Q: The target is a bacterial phosphoglycolate phosphatase: MIKLAIFDLDGTLLNTLNDLADSCNYILEKNHFPVHTLDSYKYFVGTGVTKLIERALPSELKNNSGEVERVKKEFIEYYSTHSASKTAPYNGVIEMLKTLNSMNIKLAVASNKFIEGTQSLVKKYFYEINFSSVLGQRAHVPMKPNPQIVYDIMNEIGINNKEEILYIGDTGTDMQTAVNSGIKSVGVLWGFRSEEELKEFGAEYIVSKPDEIIKLIKNI

The starting minibinder is: MTMLEAFKEILEEREGEYDEDLYDMAIIIAFQKVGDKLEERGAPESEIKKQFDEAYDFYLEFRKEHQ

Modelled complex:
């Protein structure tokens, strides 16, 4: 019986893609560069701001470190003040989390985002939810797909039986984290990456809507 | 508190391994915290930009020292 559900934040619980894409497109348009579709940004994000800017720039500028830095600074300035306009929980996520809490399932967040930012976003957007552990990137702790963040959550909550733990995420990195941790994984289709990637990196279960997580937990 | 002071506070708390991607997020967090407060006080956009530029210039020097 599952007693702990561990979730990634961005792309799993919280839809942050629109604000990243809108901010980057705003800066690109201001500089008279081509803009990109939201779907393109699913592949641009996830590996840092420098890579986001390199991927978004015209091909003749991608290797121009001076231009990359100039546009990066403009993006950081703009995104810092415009990151909350469209950011919101994915549809059905709040209801799913509340249902899991009512089933006495402990909830946790495991993110590669700075722990301070992770905890701030959880307080802002998930204030109704009882999370037993909210961890992000911390000094001297290796990031996902290293399993250490999962072990730290397990220790904080006091749940040590890996058969009682489910890891839910939207990327190959999330699936690899679960594999490396030795716990069951769920790939969600509403986030950043494709079903093919999720399966390639070891997704044990695939779901397309948040309420399917509730059904899955009841059957396993 | 200024944006530069907020960024320096983050640096002091982390006392460790430099990672450009993580520190890009640190400057964003610092800017968001201080920027929200400046906007609540009705600070002009020019003051907000000036503080960002000062913090970002410091960040660029910090990155040079750690690359």
């Amino acid at each position: 019986m599952i007693k702990l559900a561990i979730f990634d934040l961005d792309g799993t619980l919280l839809n942050t893609l629109n604000d990243l894409a809108d901010s980057c497109n705003y800066i690109l348009e201001k500089n008279h560069f081509p803009v990109h579709t939201l779907d393109s940004y699913k592949y641009f994000v996830g590996t840092g701001v420098t890579k986001l800017i390199e991927r978004a720039l015209p091909s003749e500028l991608k290797n121009n470190s001076g231009e990359v830095e100039r546009v990066k600074k403009e993006f950081i300035e703009y995104y810092s003040t415009h990151s909350a306009s469209k950011t919101a929980p994915y549809n059905g996520v709040i209801e799913m989390l509340k249902t899991l809490n009512s089933m006495n399932i402990k909830l946790a967040v495991a993110s590669n985002k700075f722990i301070e930012g992770t905890q701030s976003l959880v307080k802002k957007y998930f204030y109704e939810i009882n999370f037993s552990s909210v961890l992000g990137q911390r000094a001297h702790v290796p990031m996902k797909p290293n399993p250490q963040i999962v072990y730290d959550i397990m220790n904080e909550i006091g749940i040590n039986n890996k058969e009682e733990i489910l890891y839910i995420g939207d990327t190959g990195t999330d699936m690899q984290t679960a594999v490396n941790s030795g716990i069951k994984s769920v790939g969600v289709l509403w986030g950043f990456r494709s079903e093919e990637e999720l399966k390639e990196f070891g997704a044990e279960y695939i779901v397309s809507k948040p309420d399917e997580i509730i059904k899955l937990i009841k059957n396993i | 508190m200024t944006m530069l002071e907020a960024f320096k506070e983050i640096l002091e708390e982390r006392e460790g391994e430099y990672d450009e991607d993580l520190y890009d997020m640190a400057i964003i967090i610092a800017f968001q915290k201080v920027g929200d407060k400046l906007e609540e006080r009705g600070a002009p956009e020019s003051e907000i930009k000036k503080q960002f530029d000062e913090a970002y210039d410091f960040y660029l020097e910090f990155r040079k020292e750690h690359q």

A: All structures and outcomes here are computed predictions, untested by experiment.

Q: What does F31Y do to complex formation?

A: It is predicted to favour it, and this candidate becomes the current lead. Binder Tyr31, in helix 2, still rests against target Ser80 and Thr81 but leaves Glu77. Its hydroxyl may suit this polar patch, though it makes no modelled hydrogen bond.

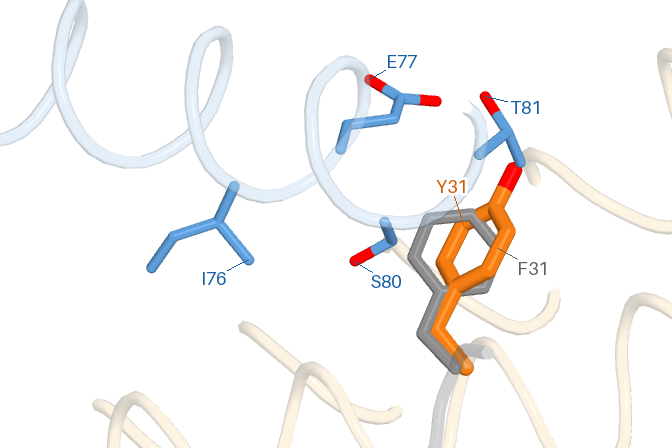
F31Y near target Ser80 and Thr81, with the old side chain gray, the new one orange and target residues blue. Each close-up shows one of several predicted models, with close polar atoms joined by dashes; the text goes by what most predictions agree on, which may be fewer bonds.

Q: Would I regret ordering D21N?

A: Not really; predicted binding is about the same, so the lead stays. Binder Asn21 keeps the contact with target Gly48 and adds a hydrogen bond to the Thr47 backbone, without evident benefit.

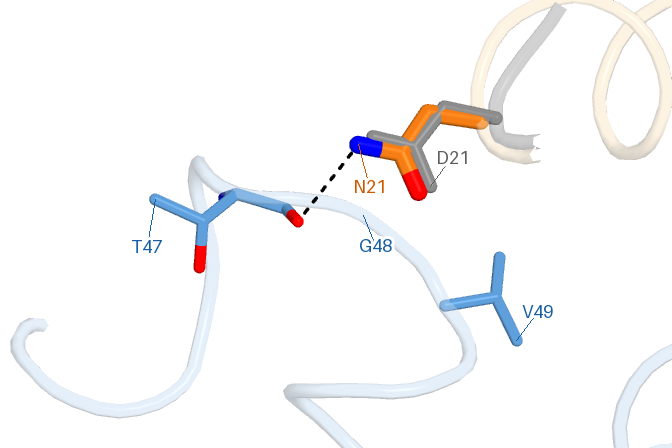
D21N beside target Thr47 and Gly48.

Q: With Y56Q, would the binder hold on more firmly?

A: No, far less firmly, by prediction. In helix 3, binder Tyr56 hydrogen-bonds to target Glu69 and lies against Lys73. Glutamine only grazes that lysine, probably lacking the ring's reach and surface.

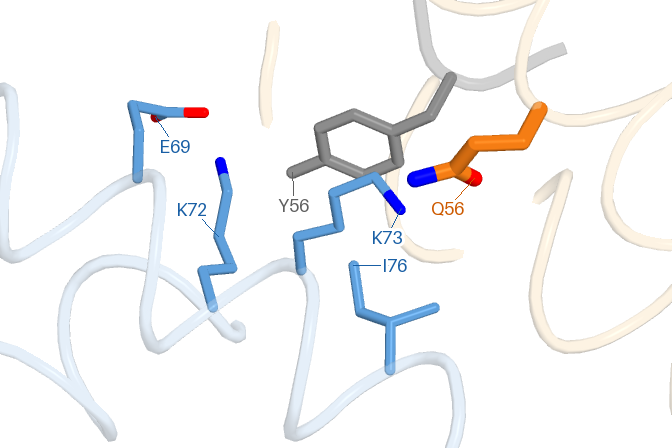
Y56Q beside target Glu69 and Lys73.

Q: Could Y23F+I29F+Y31F+Q32F boost affinity?

A: No, predicted binding falls sharply. Binder Phe32 cannot make glutamine's hydrogen bonds to target Ser80 and Ser83, and residue 29 shifts from target Phe114 to Glu116 and Gly117. The helpful Tyr31 is also undone, so the blame may be shared.

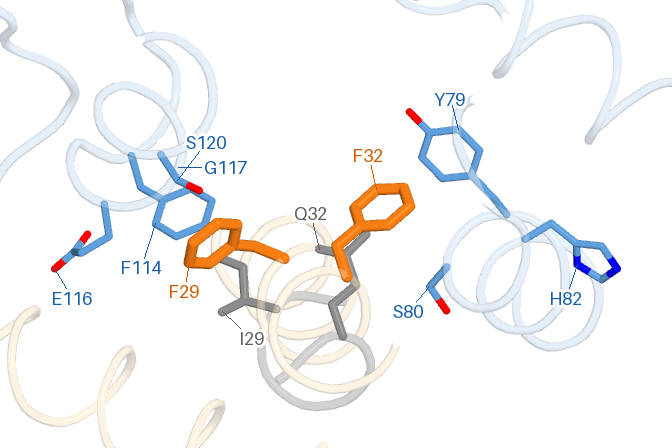
Q32F and I29F near target Tyr79, Ser80, Phe114 and Glu116.

Q: How does E13A+Y59L affect complex formation?

A: Favourably, in the prediction, making this the current lead. Alanine at binder position 13, in helix 1, removes a negative charge near target Glu116, plausibly easing repulsion. Position 59 loses only a glancing contact with target Lys72. Neither substitution is tested alone.

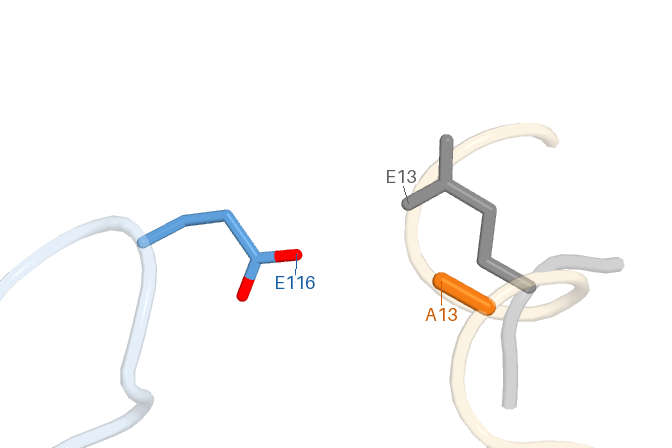
E13A beside target Glu116.

Q: Is D36E an order I'd regret?

A: Not really; expected binding hardly changes, and the lead stands. The longer acid at binder position 36 just brushes target Lys124, where aspartate has no lasting contact.

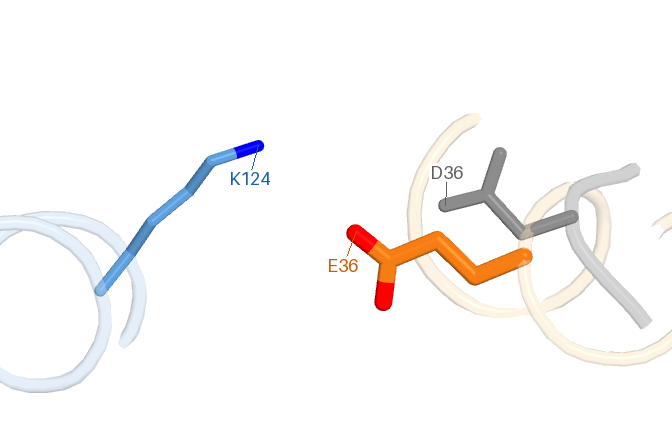
D36E near target Lys124.

Q: Would R14I+E15D+E20F+Y31L give a firmer hold?

A: No, the modelled hold is much weaker. Losing binder Arg14 and Glu20 removes salt bridges to target Glu116 and Lys72 and hydrogen bonds to Gln137 and Thr50. Binder Asp15 loses a hydrogen bond to target His140, and binder Leu31 misses target Thr81. Any of these losses could contribute.

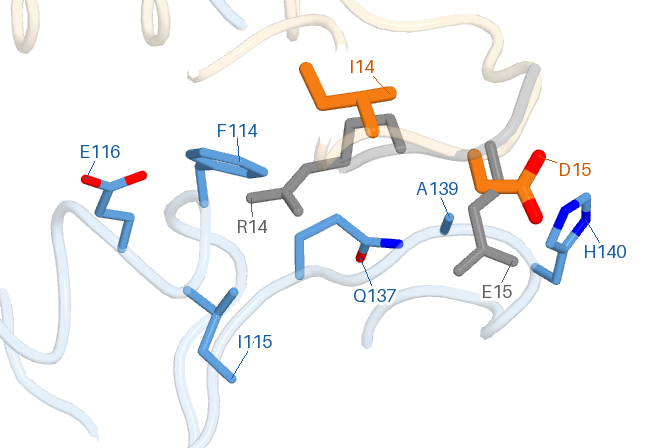
R14I and E15D near target Glu116, Gln137 and His140.

Q: Could Y31F+F52R raise affinity?

A: No, it is predicted to reduce it. Binder Phe52 lies across target Lys73, Ile76 and Glu77, whereas arginine retains only Glu77. Lost nonpolar packing may matter, but so may reverting binder Tyr31.

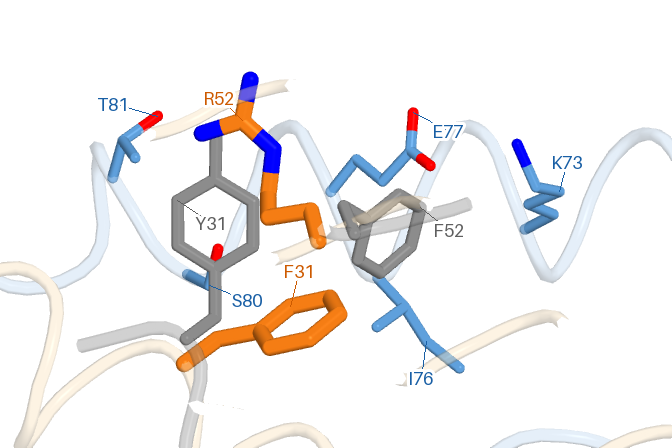
Y31F and F52R near target Lys73, Ile76, Glu77 and Ser80.

Q: What is the outlook for complex formation with A13Y+R14L+K49Y+F52Q?

A: It is predicted to be strongly disfavoured. The binder cannot be placed reliably, so its new contacts are unknown. Possible causes include losing the salt bridges from binder Arg14 and Lys49 to target Glu116 and Glu77, and the binder's Phe52 ring.

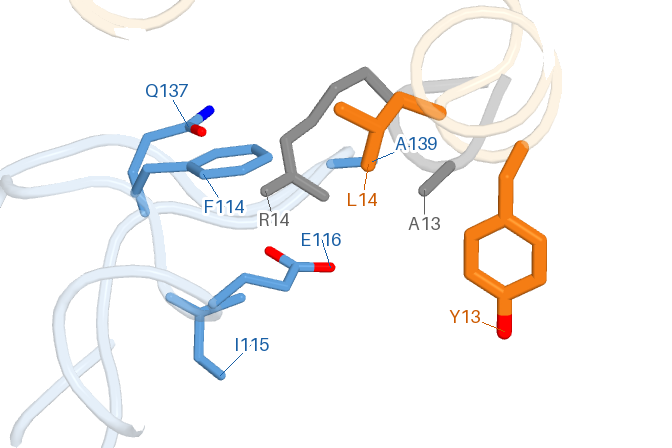
R14L and A13Y overlaid on the lead's pose, near target Phe114, Glu116 and Gln137.

Q: Would I be sorry to order F62V?

A: Not really; computed binding stays level, and the lead is kept. Neither side chain at binder position 62 engages the target consistently.

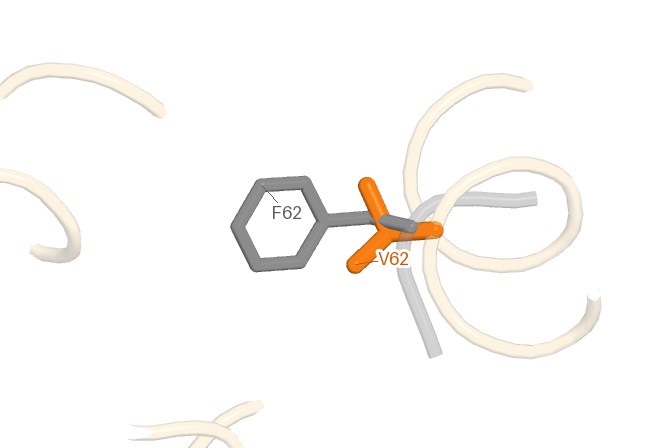
F62V, with no target residue close enough to draw.

Q: Does the binder grip more firmly with L22Y+D24M?

A: No, its predicted grip is far weaker. Binder Tyr22 still touches target Phe114. Binder Met24 keeps aspartate's target neighbours, Val49, Lys72 and Ile76, but forfeits the salt bridge to Lys72. Packing may not replace that charge pair, though the bulkier tyrosine could also hurt.

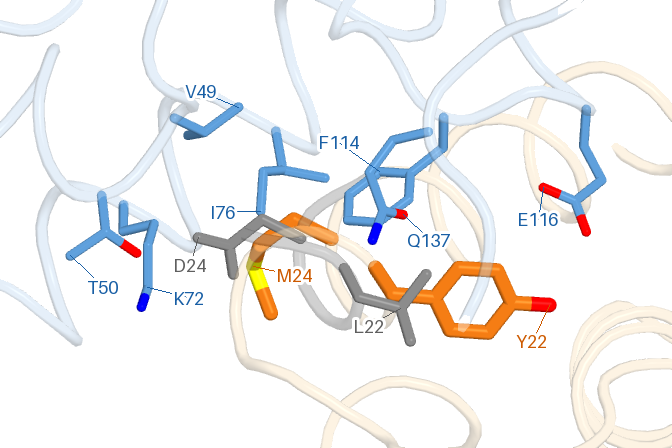
D24M and L22Y near target Val49, Lys72, Ile76 and Phe114.

Q: Could L22V+I29L+E39K+H66N strengthen binding?

A: Yes, predicted binding improves, and this becomes the current lead. Binder Val22 and Leu29 both stay on target Phe114, and the leucine adds target Glu116. Binder positions 39 and 66 have little or no contact. Elsewhere, binder Arg14 reaches target Arg138, and binder Asp24 hydrogen-bonds to the target's Thr50 backbone. No single substitution can take the credit.

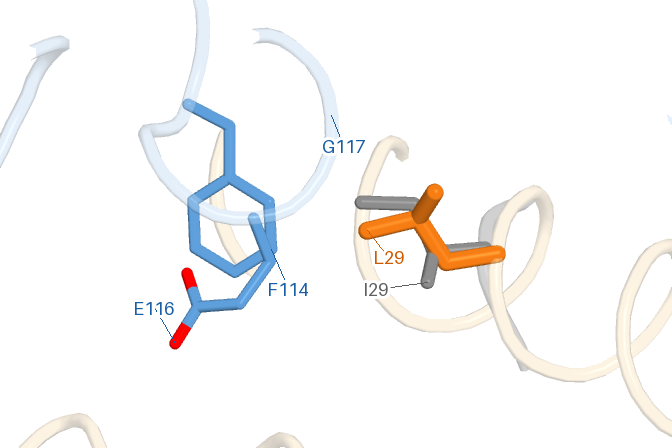
I29L beside target Phe114, Glu116 and Gly117.

Q: How does complex formation respond to M25E+Y31F+V34G+F52M?

A: It is predicted to be essentially unaffected, so the lead stays. Binder Glu25 gains contact with target Lys113 and a hydrogen bond to the Phe114 backbone, while binder Met52 loses target Lys73 and Ile76. Gains and losses may cancel.

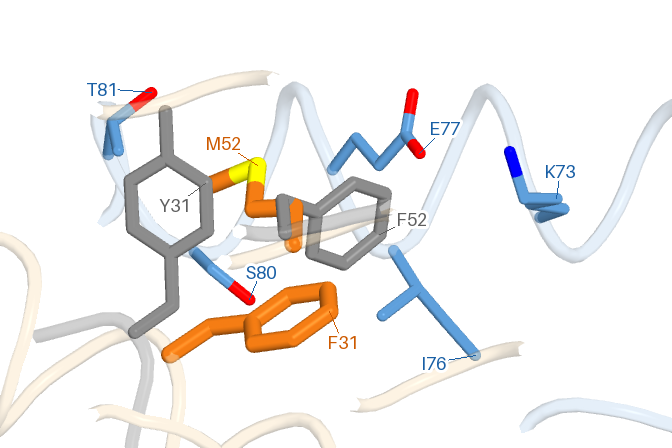
Y31F and F52M near target Ile76, Glu77 and Ser80.

Q: Would I regret ordering R14L+K49N+D53Y+L60K?

A: Probably; predicted binding gets much worse. Binder positions 14, 49 and 53 lose their salt bridges to target Glu116, Glu77 and Lys73, respectively, and position 60 leaves target Glu69. A new hydrogen bond from binder Tyr53 to target Glu77 apparently cannot compensate.

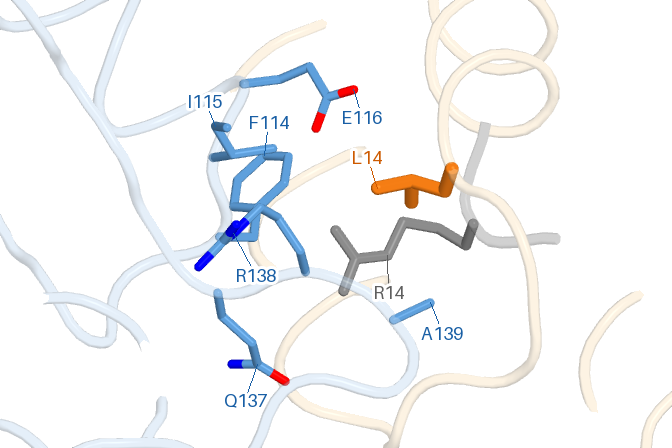
R14L near target Phe114, Glu116, Gln137 and Arg138.

Q: Would Y56N tighten the hold?

A: No, it is expected to loosen it greatly. Binder Asn56 loses target Glu69 and only skims Lys73. As with glutamine, an amide seems a poor stand-in for the long aromatic side chain.

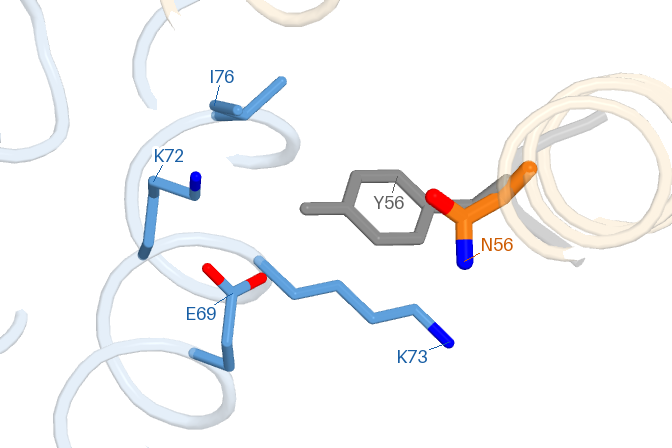
Y56N beside target Glu69 and Lys73.

Q: Which design comes out best?

A: The one carrying F31Y, E13A+Y59L and L22V+I29L+E39K+H66N, predicted to bind far better than the start: MTMLEAFKEILEAREGEYDEDVYDMAIILAYQKVGDKLKERGAPESEIKKQFDEAYDFLLEFRKENQ

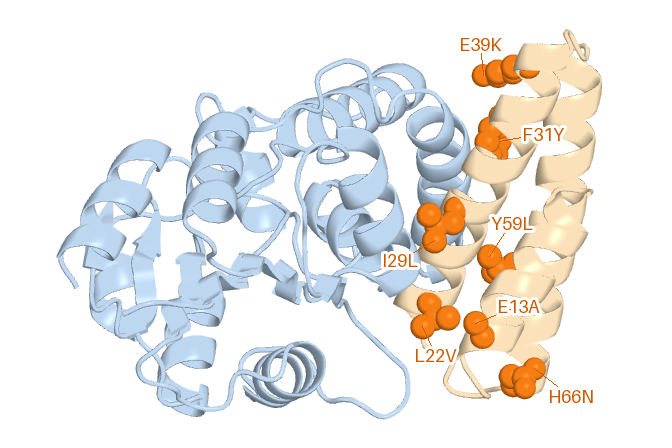
The final complex, with the target pale blue, the binder pale orange and the changed side chains as orange spheres.

Q: What does this target want from a binder?

A: The predictions favour tyrosine at binder position 56, against target Glu69 and Lys73, and at 31, against target Ser80 and Thr81. Single substitutions support both.

Grouped substitutions suggest keeping complementary charges: binder Arg14 with target Glu116, binder Glu20 and Asp24 with target Lys72, and binder Lys49 and Asp53 with target Glu77 and Lys73. They also point to a hydrogen-bonding glutamine at binder position 32, aliphatic residues at 22 and 29 around target Phe114, and no acid at 13. Binder Phe52 packs broadly, though methionine is tolerated in one combination.

The predictions argue against amides at 56, and against trading the salt-bridging residues for uncharged ones.